Client: What is the target, and where is the site?

Consultant: It is a CID domain-containing protein from Microgastrinae, possibly just one domain of it. The site is a helical surface with both hydrophobic and charged side chains.

Client: Here is the target sequence: MKLFCHFSEDKLREKLVSLVQMRASTASVEELYKFIVHHKQKTKLIIDTWASELYKAKPYHKLYFMVLANKIIQEAEKSAPELVLAYKKCLLMVFFHLKNSREDDYLRNGITVILKNWSELGICSDLVEAAKVVFNDLHISGH

And here is the starting design, a 72-residue minibinder with three helices: MSEEEKEKVREAAKEVGELEKKLRYRMDNGDGDVEKNLKLYEKILEIIEKYDPEQKESAKRLKKVVRKLRSE

Backbone model:
Amino acid sequence: MKLFCHFSEDKLREKLVSLVQMRASTASVEELYKFIVHHKQKTKLIIDTWASELYKAKPYHKLYFMVLANKIIQEAEKSAPELVLAYKKCLLMVFFHLKNSREDDYLRNGITVILKNWSELGICSDLVEAAKVVFNDLHISGH
Amino acid sequence: MSEEEKEKVREAAKEVGELEKKLRYRMDNGDGDVEKNLKLYEKILEIIEKYDPEQKESAKRLKKVVRKLRSE
């Protein structure tokens, strides 16, 4: 199955481009999820590359990356706990980054849905709190 | 607040602004190195916690989350 081909940074970037082109369809998210979990030994490279592409993406495309992260956090704890932890740490940086991109309604609403779902499931309570603090105002220059 | 304390707050705000600009620059250029970015973020939070009474509790709460996740 092509999901188990050799890992490379270029291959991951190609799959992230495809995720964006497919608007994070269920199939595209599932394909990339399986590829990432299969290559969990490359966690640092996966996380750094995923974040790099998220930062460069247009605001409305950033949500597609968040959909993938949410799937990993919700489903990979048993199979790839180190990957899940690495995504949680990365999401702290992503929330800081997203603060300036939240003017986009699509992105803001999608993030709200993800955070609400985590609260309802009783998971990621620290991240939910961190997002609330970051989004509601942690800003010296905003005096 | 004394003039000396006001000056420290202004200096801290300038330092936070410079560090925040550095962090945003790294992100704008696609630098996804989570550990390097978290170190900068934690430093920003430490300065806010020390010198910004209005944001102190928020910075403290967020810093606790950062440190907890980095220690795991």

Consultant: Every structure and binding outcome we discuss is computed, not measured.

Client: The first round changes the binder's S58->E. This helix 3 serine grazes target V133 and L138. Is that predicted to strengthen or weaken binding?

Consultant: It is predicted to weaken it, so the start remains the running best. Glutamate grazes the same residues, while binder D33 loses its salt bridge to target K44 and binder L38 leaves target L92. The local contacts don't explain those losses.

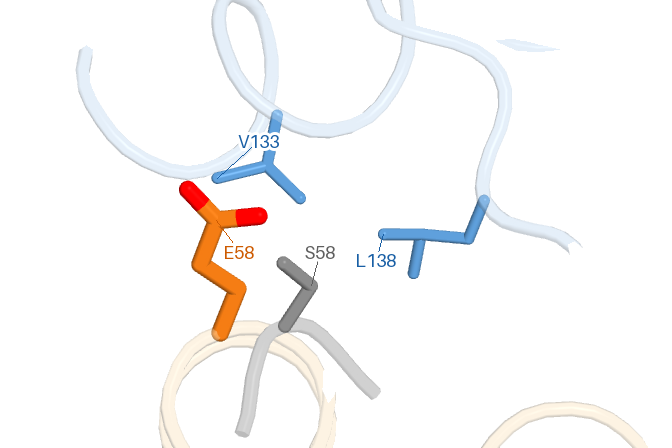
S58->E beside target V133 and L138, with the old side chain gray, the new one orange and target residues blue. Here and below, any dashes link polar atoms that lie close in one sampled model; only those that persist from model to model count as bonds in the text.

Client: Next is D28->E in helix 1, where the aspartate has no steady target contact. Is it expected to enhance or reduce affinity?

Consultant: It is expected to enhance it, and E28 joins the running best. Glutamate has no steady contact here either, but binder R24 gains a hydrogen bond to the backbone of target F96, and binder L23 reaches target M93. The benefit may be indirect, through better seating of helix 1.

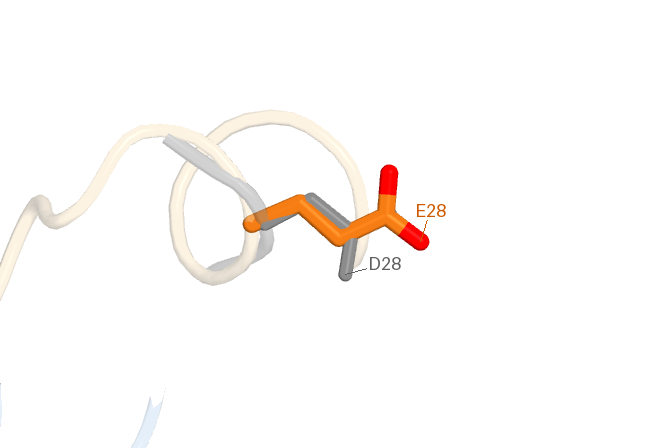
D28->E, with no target residue close enough to be drawn.

Client: Take Q55->Y in helix 3. The glutamine lies against target L138 and H139 and hydrogen-bonds to the latter's backbone. Tighter, looser or the same?

Consultant: About the same in the predictions, so Q55 stays. Tyrosine rests against target D137, L138 and H139 without the hydrogen bond. Extra packing may offset that loss.

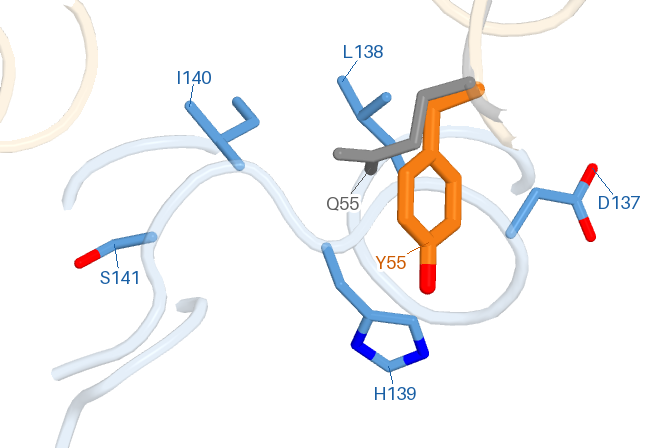
Q55->Y with target D137, L138, H139, I140 and S141.

Client: Now E20->N/S58->E/L69->M. In helix 1, E20 touches target F96 and I140. In helix 3, S58 skims target V133, D137 and L138, and L69 meets target L92. Stronger or weaker binding?

Consultant: Predicted binding is much weaker, and none is kept. Methionine spans target K89, L92 and L127, but N20 loses target F96, and binder R24 loses its hydrogen bond there. E58 also brings negative charge near target D137. These may all cost something, but their shares can't be separated.

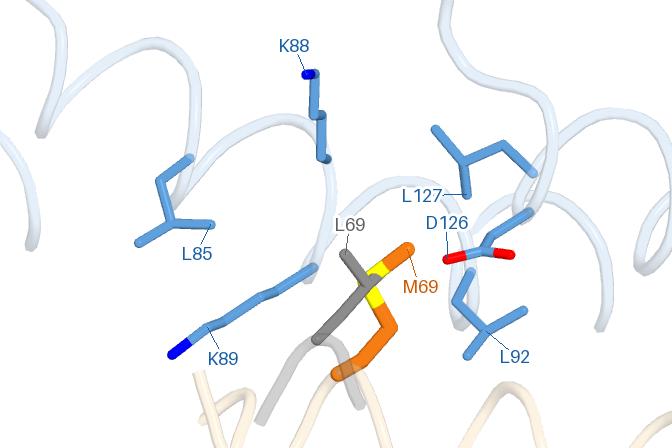
L69->M among target L85, K88, K89, L92, D126 and L127.

Client: What about G32->S/V65->P/R70->K? Loop residue G32 brushes target D48 and Y55. In helix 3, V65 rests on target D126, and R70 brushes target K89. Enhancing or reducing?

Consultant: The set is expected to reduce affinity and is dropped. S32 grazes only target D48, K70 still grazes target K89, and P65 touches target D126 and A130. Proline lacks the backbone NH that a helix uses for hydrogen bonding, making it a suspect, though it isn't isolated here.

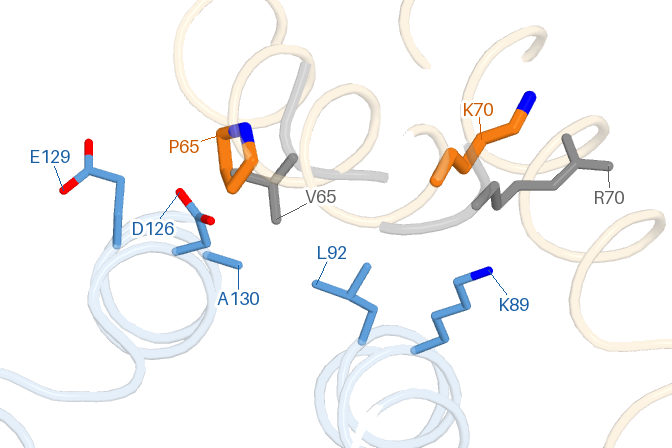
V65->P/R70->K with target K89, L92, D126, E129 and A130.

Client: Give me a verdict on S58->D, where the serine lightly touches target V133, D137 and L138.

Consultant: Predicted binding is about the same, so serine stays. Aspartate settles against target V133, while other binder contacts with target L138 and I140 fade. Since aspartate is tolerated, charge alone is unlikely to explain glutamate's penalty.

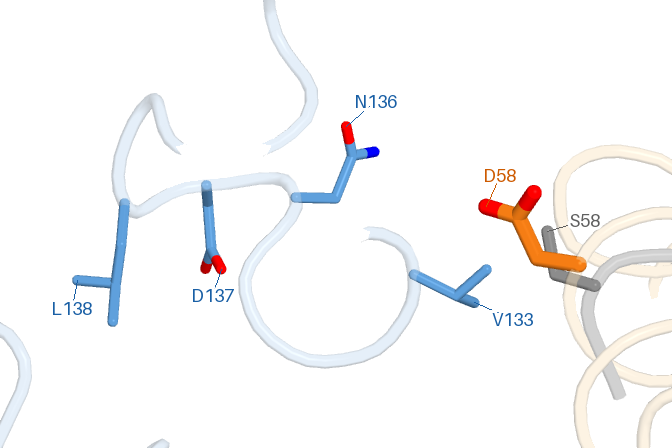
S58->D near target V133, N136, D137 and L138.

Client: Next, D31->L/D33->E/V65->I. In the loop, D31 has no steady target contact and D33 forms a salt bridge with target K44. V65 lies against target D126. Does this strengthen or weaken binding?

Consultant: Neither, by prediction, and the running best stands. L31 and E33 find no steady partner, and binder R24 loses its hydrogen bond, while I65 covers target D126, E129 and A130. Gains and losses may cancel.

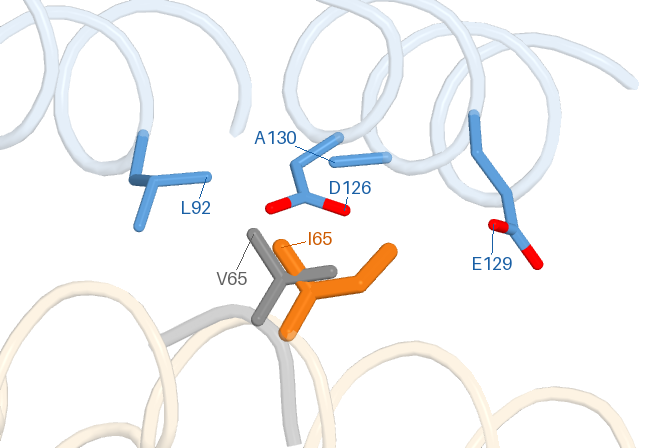
V65->I with target L92, D126, E129 and A130.

Client: Consider G32->L/E35->N/V66->A. G32 brushes target D48 and Y55, E35 in helix 2 grazes target K89, and V66 in helix 3 sits against target L92. Is affinity expected to rise or fall?

Consultant: It is expected to rise, and all three enter the running best. Leucine lies across target D48, S52 and Y55, plausibly covering surface that glycine leaves open. N35 hydrogen-bonds to target K89. Alanine only skims target L92, which binder Y41 now reaches. No single change can claim the credit.

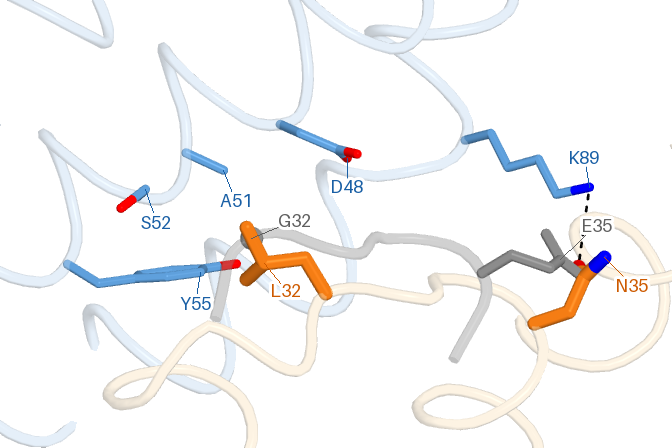
G32->L/E35->N with target D48, A51, S52, Y55 and K89.

Client: Now L23->F/E28->D/L32->I. L23 in helix 1 nestles against target M93 and F96, E28 now touches target H97, and L32 covers target D48, S52 and Y55. Tighter or looser?

Consultant: Looser in the predictions, so none is adopted. F23 adds target H97 and I32 adds target A51, but D28 loses its contact, and binder E20 and R24 both leave target F96. The larger ring, the shorter acid or both may unsettle helix 1.

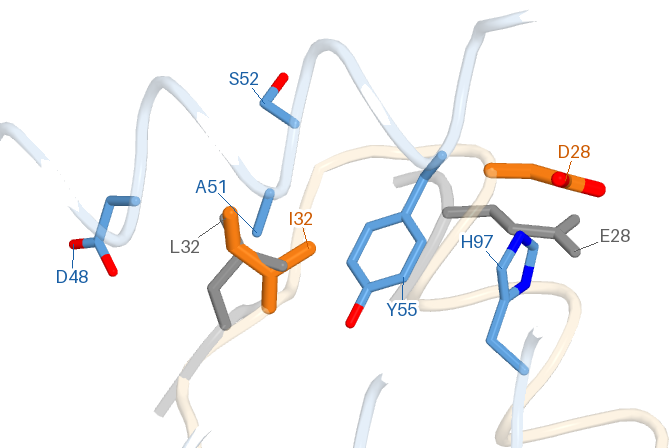
L32->I/E28->D with target D48, A51, S52, Y55 and H97.

Client: And E28->D/L32->G/N35->E? E28 touches target H97, L32 covers the patch around target Y55, and N35 hydrogen-bonds to target K89. Stronger or weaker?

Consultant: It is predicted to be weaker, and the running best holds. E35 makes a salt bridge with target K89, but D28 and G32 only graze their partners, and binder L38 and Y41 leave target L92. The bridge apparently can't replace that packing. This variant is the start plus V66->A, so the alanine alone doesn't reproduce the gains.

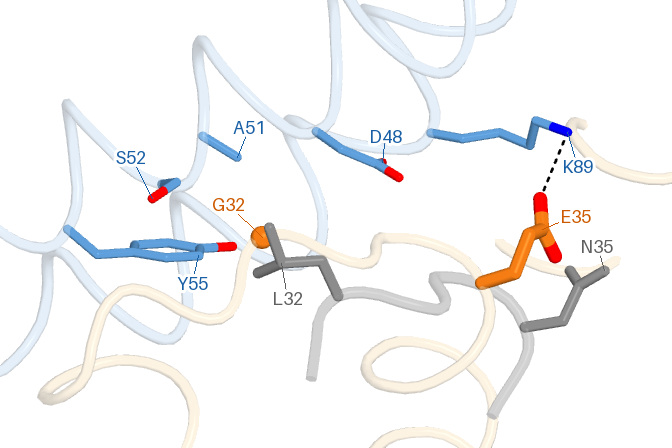
L32->G/N35->E with target D48, A51, S52, Y55 and K89.

Client: Take L23->R, replacing the leucine against target M93 and F96. Enhancing or reducing?

Consultant: It is expected to reduce affinity sharply, so leucine stays. Arginine merely brushes target N100, the binder shifts, and its E20 and R24 lose target F96. A long, charged side chain probably suits this hydrophobic spot poorly.

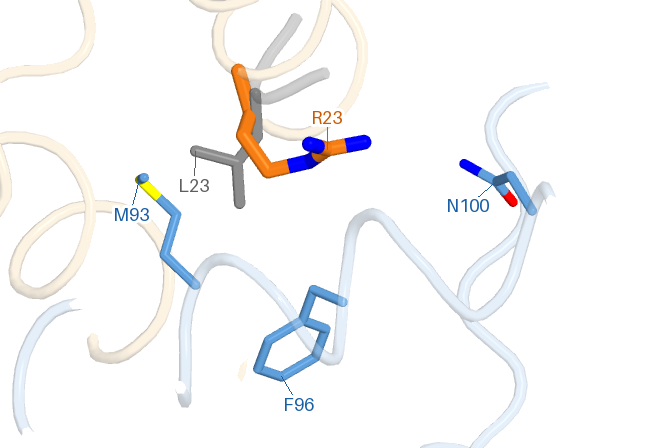
L23->R with target M93, F96 and N100.

Client: What is the verdict on A66->P, where the helix 3 alanine skims target L92?

Consultant: Far looser by prediction, and it isn't kept. The modelled complex is too uncertain to describe new contacts. Proline may distort the helix, but that is an inference from general chemistry.

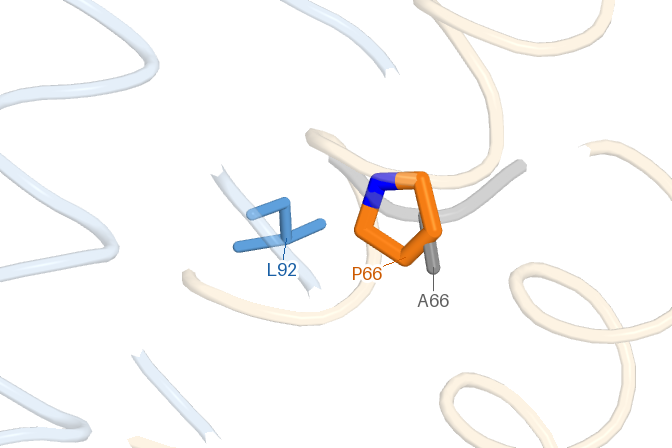
A66->P with target L92.

Client: Next is M27->Q/Y41->G/V65->L. M27 in helix 1 contacts target Y55, M93 and F96. Y41 in helix 2 contacts target L92, M93 and F96, and V65 meets target D126 and A130. Does binding strengthen or weaken?

Consultant: It is predicted to weaken greatly, and the set is discarded. Q27 hydrogen-bonds to target Y55 and the backbone of target M93, but G41 scarcely reaches target F96, L65 keeps only target D126, and the binder shifts. Losing the methionine and the ring probably hollows out the hydrophobic center, though neither loss is isolated.

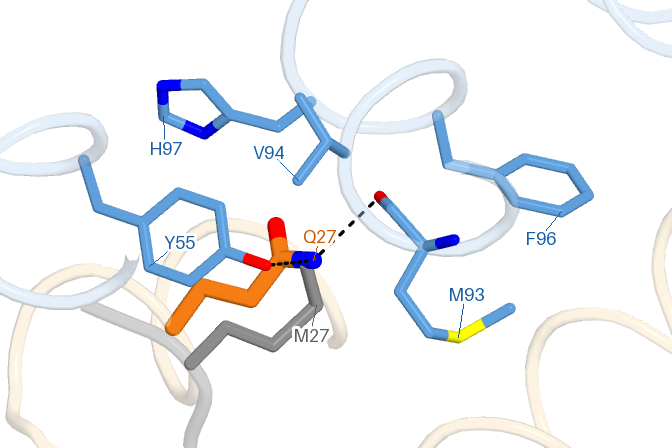
M27->Q with target Y55, M93, V94, F96 and H97.

Client: What of L23->I, again at the leucine touching target M93 and F96? Should affinity rise or fall?

Consultant: It is expected to fall steeply, so L23 remains. Isoleucine makes no steady target contact, the binder moves, and its E20 and R24 come off target F96. Isoleucine is just as hydrophobic but branches nearer the backbone, so shape seems to matter too.

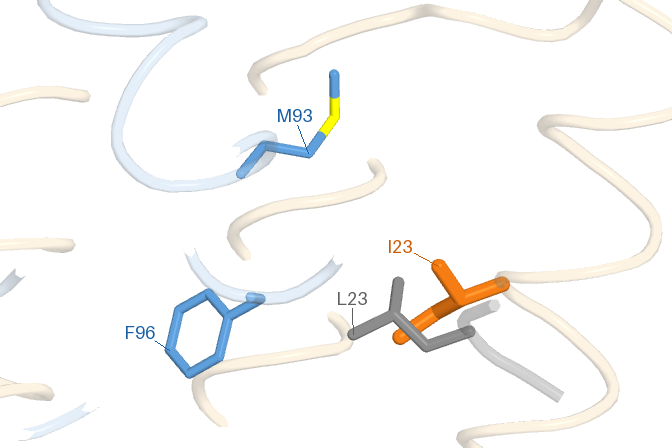
L23->I with target M93 and F96.

Client: Now L23->I/K68->F/L69->I. L23 meets target M93 and F96. In helix 3, K68 forms a salt bridge with target D126 and L69 touches target L92. Tighter, looser or the same?

Consultant: Much looser, as modelled, and nothing carries forward. I23 touches only target F96, F68 has no steady partner, and I69 meets target K89 and L92. Binder R24 loses target F96 and N100. L23->I is already costly alone, so the price of the missing salt bridge is unclear.

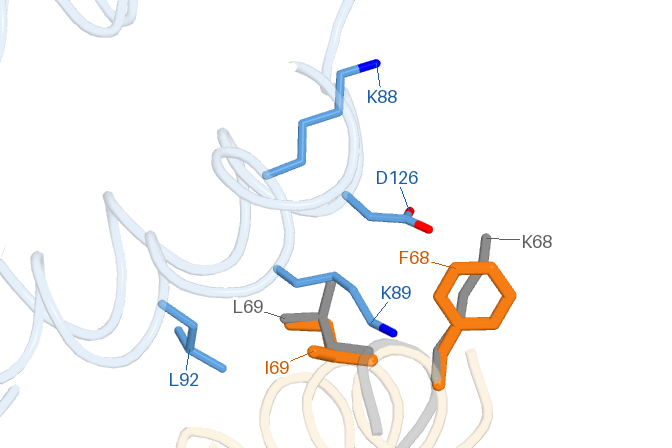
L69->I/K68->F with target K88, K89, L92 and D126.

Client: Consider L23->A/Y41->M/L62->F. L23 and Y41 share target M93 and F96, Y41 also touches target L92, and L62 in helix 3 rests on target A130, V133 and V134. Stronger or weaker?

Consultant: Predicted binding is far weaker, so the running best stands. A23 loses contact, M41 gives up target M93, and the binder shifts. F62 reaches target L92, F96, A130 and V134, but that extra bulk apparently can't compensate for the smaller side chains.

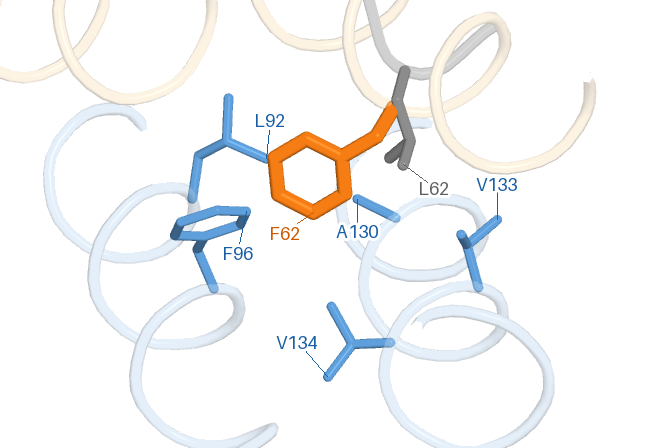
L62->F among target L92, F96, A130, V133 and V134.

Client: Which design is best overall?

Consultant: The one carrying D28->E/G32->L/E35->N/V66->A. It is predicted to bind better than the start, with a confidently modelled interface: MSEEEKEKVREAAKEVGELEKKLRYRMENGDLDVNKNLKLYEKILEIIEKYDPEQKESAKRLKKVARKLRSE

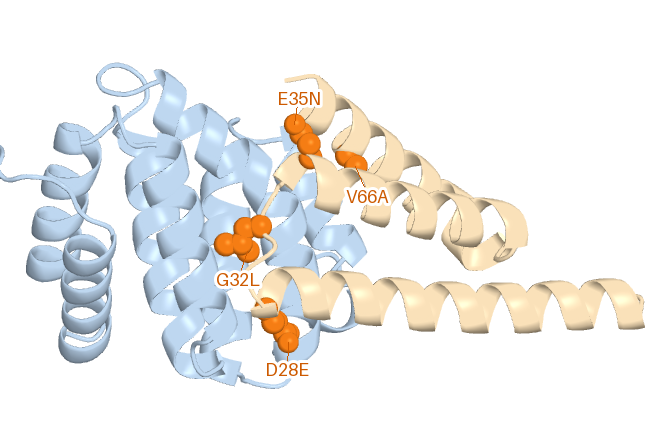
The final complex, with the target pale blue, the binder pale orange and side chains that differ from the start as orange spheres.

Client: So what does this target want from a binder?

Consultant: The predictions favor hydrophobic cover over target L92, M93 and F96, supplied by binder L23, M27, L38, Y41 and L69. The clearest preference is leucine at 23, where even isoleucine fares badly. Beside it, they favor E28 and an R24 that can hydrogen-bond to the backbone of target F96.

Around that center, they favor binder L32 over target D48, S52 and Y55, polar N35 at target K89, and a small A66, although those three are supported as a group. The best design also sets hydrophobic L62 against target A130, V133 and V134, and positive K68 against target D126, neither changed on its own.

They disfavor proline in helix 3, glutamate at binder position 58, and combinations that shrink the central hydrophobic side chains. Extra contacts elsewhere are not predicted to make up for pulling helix 1 away from target F96.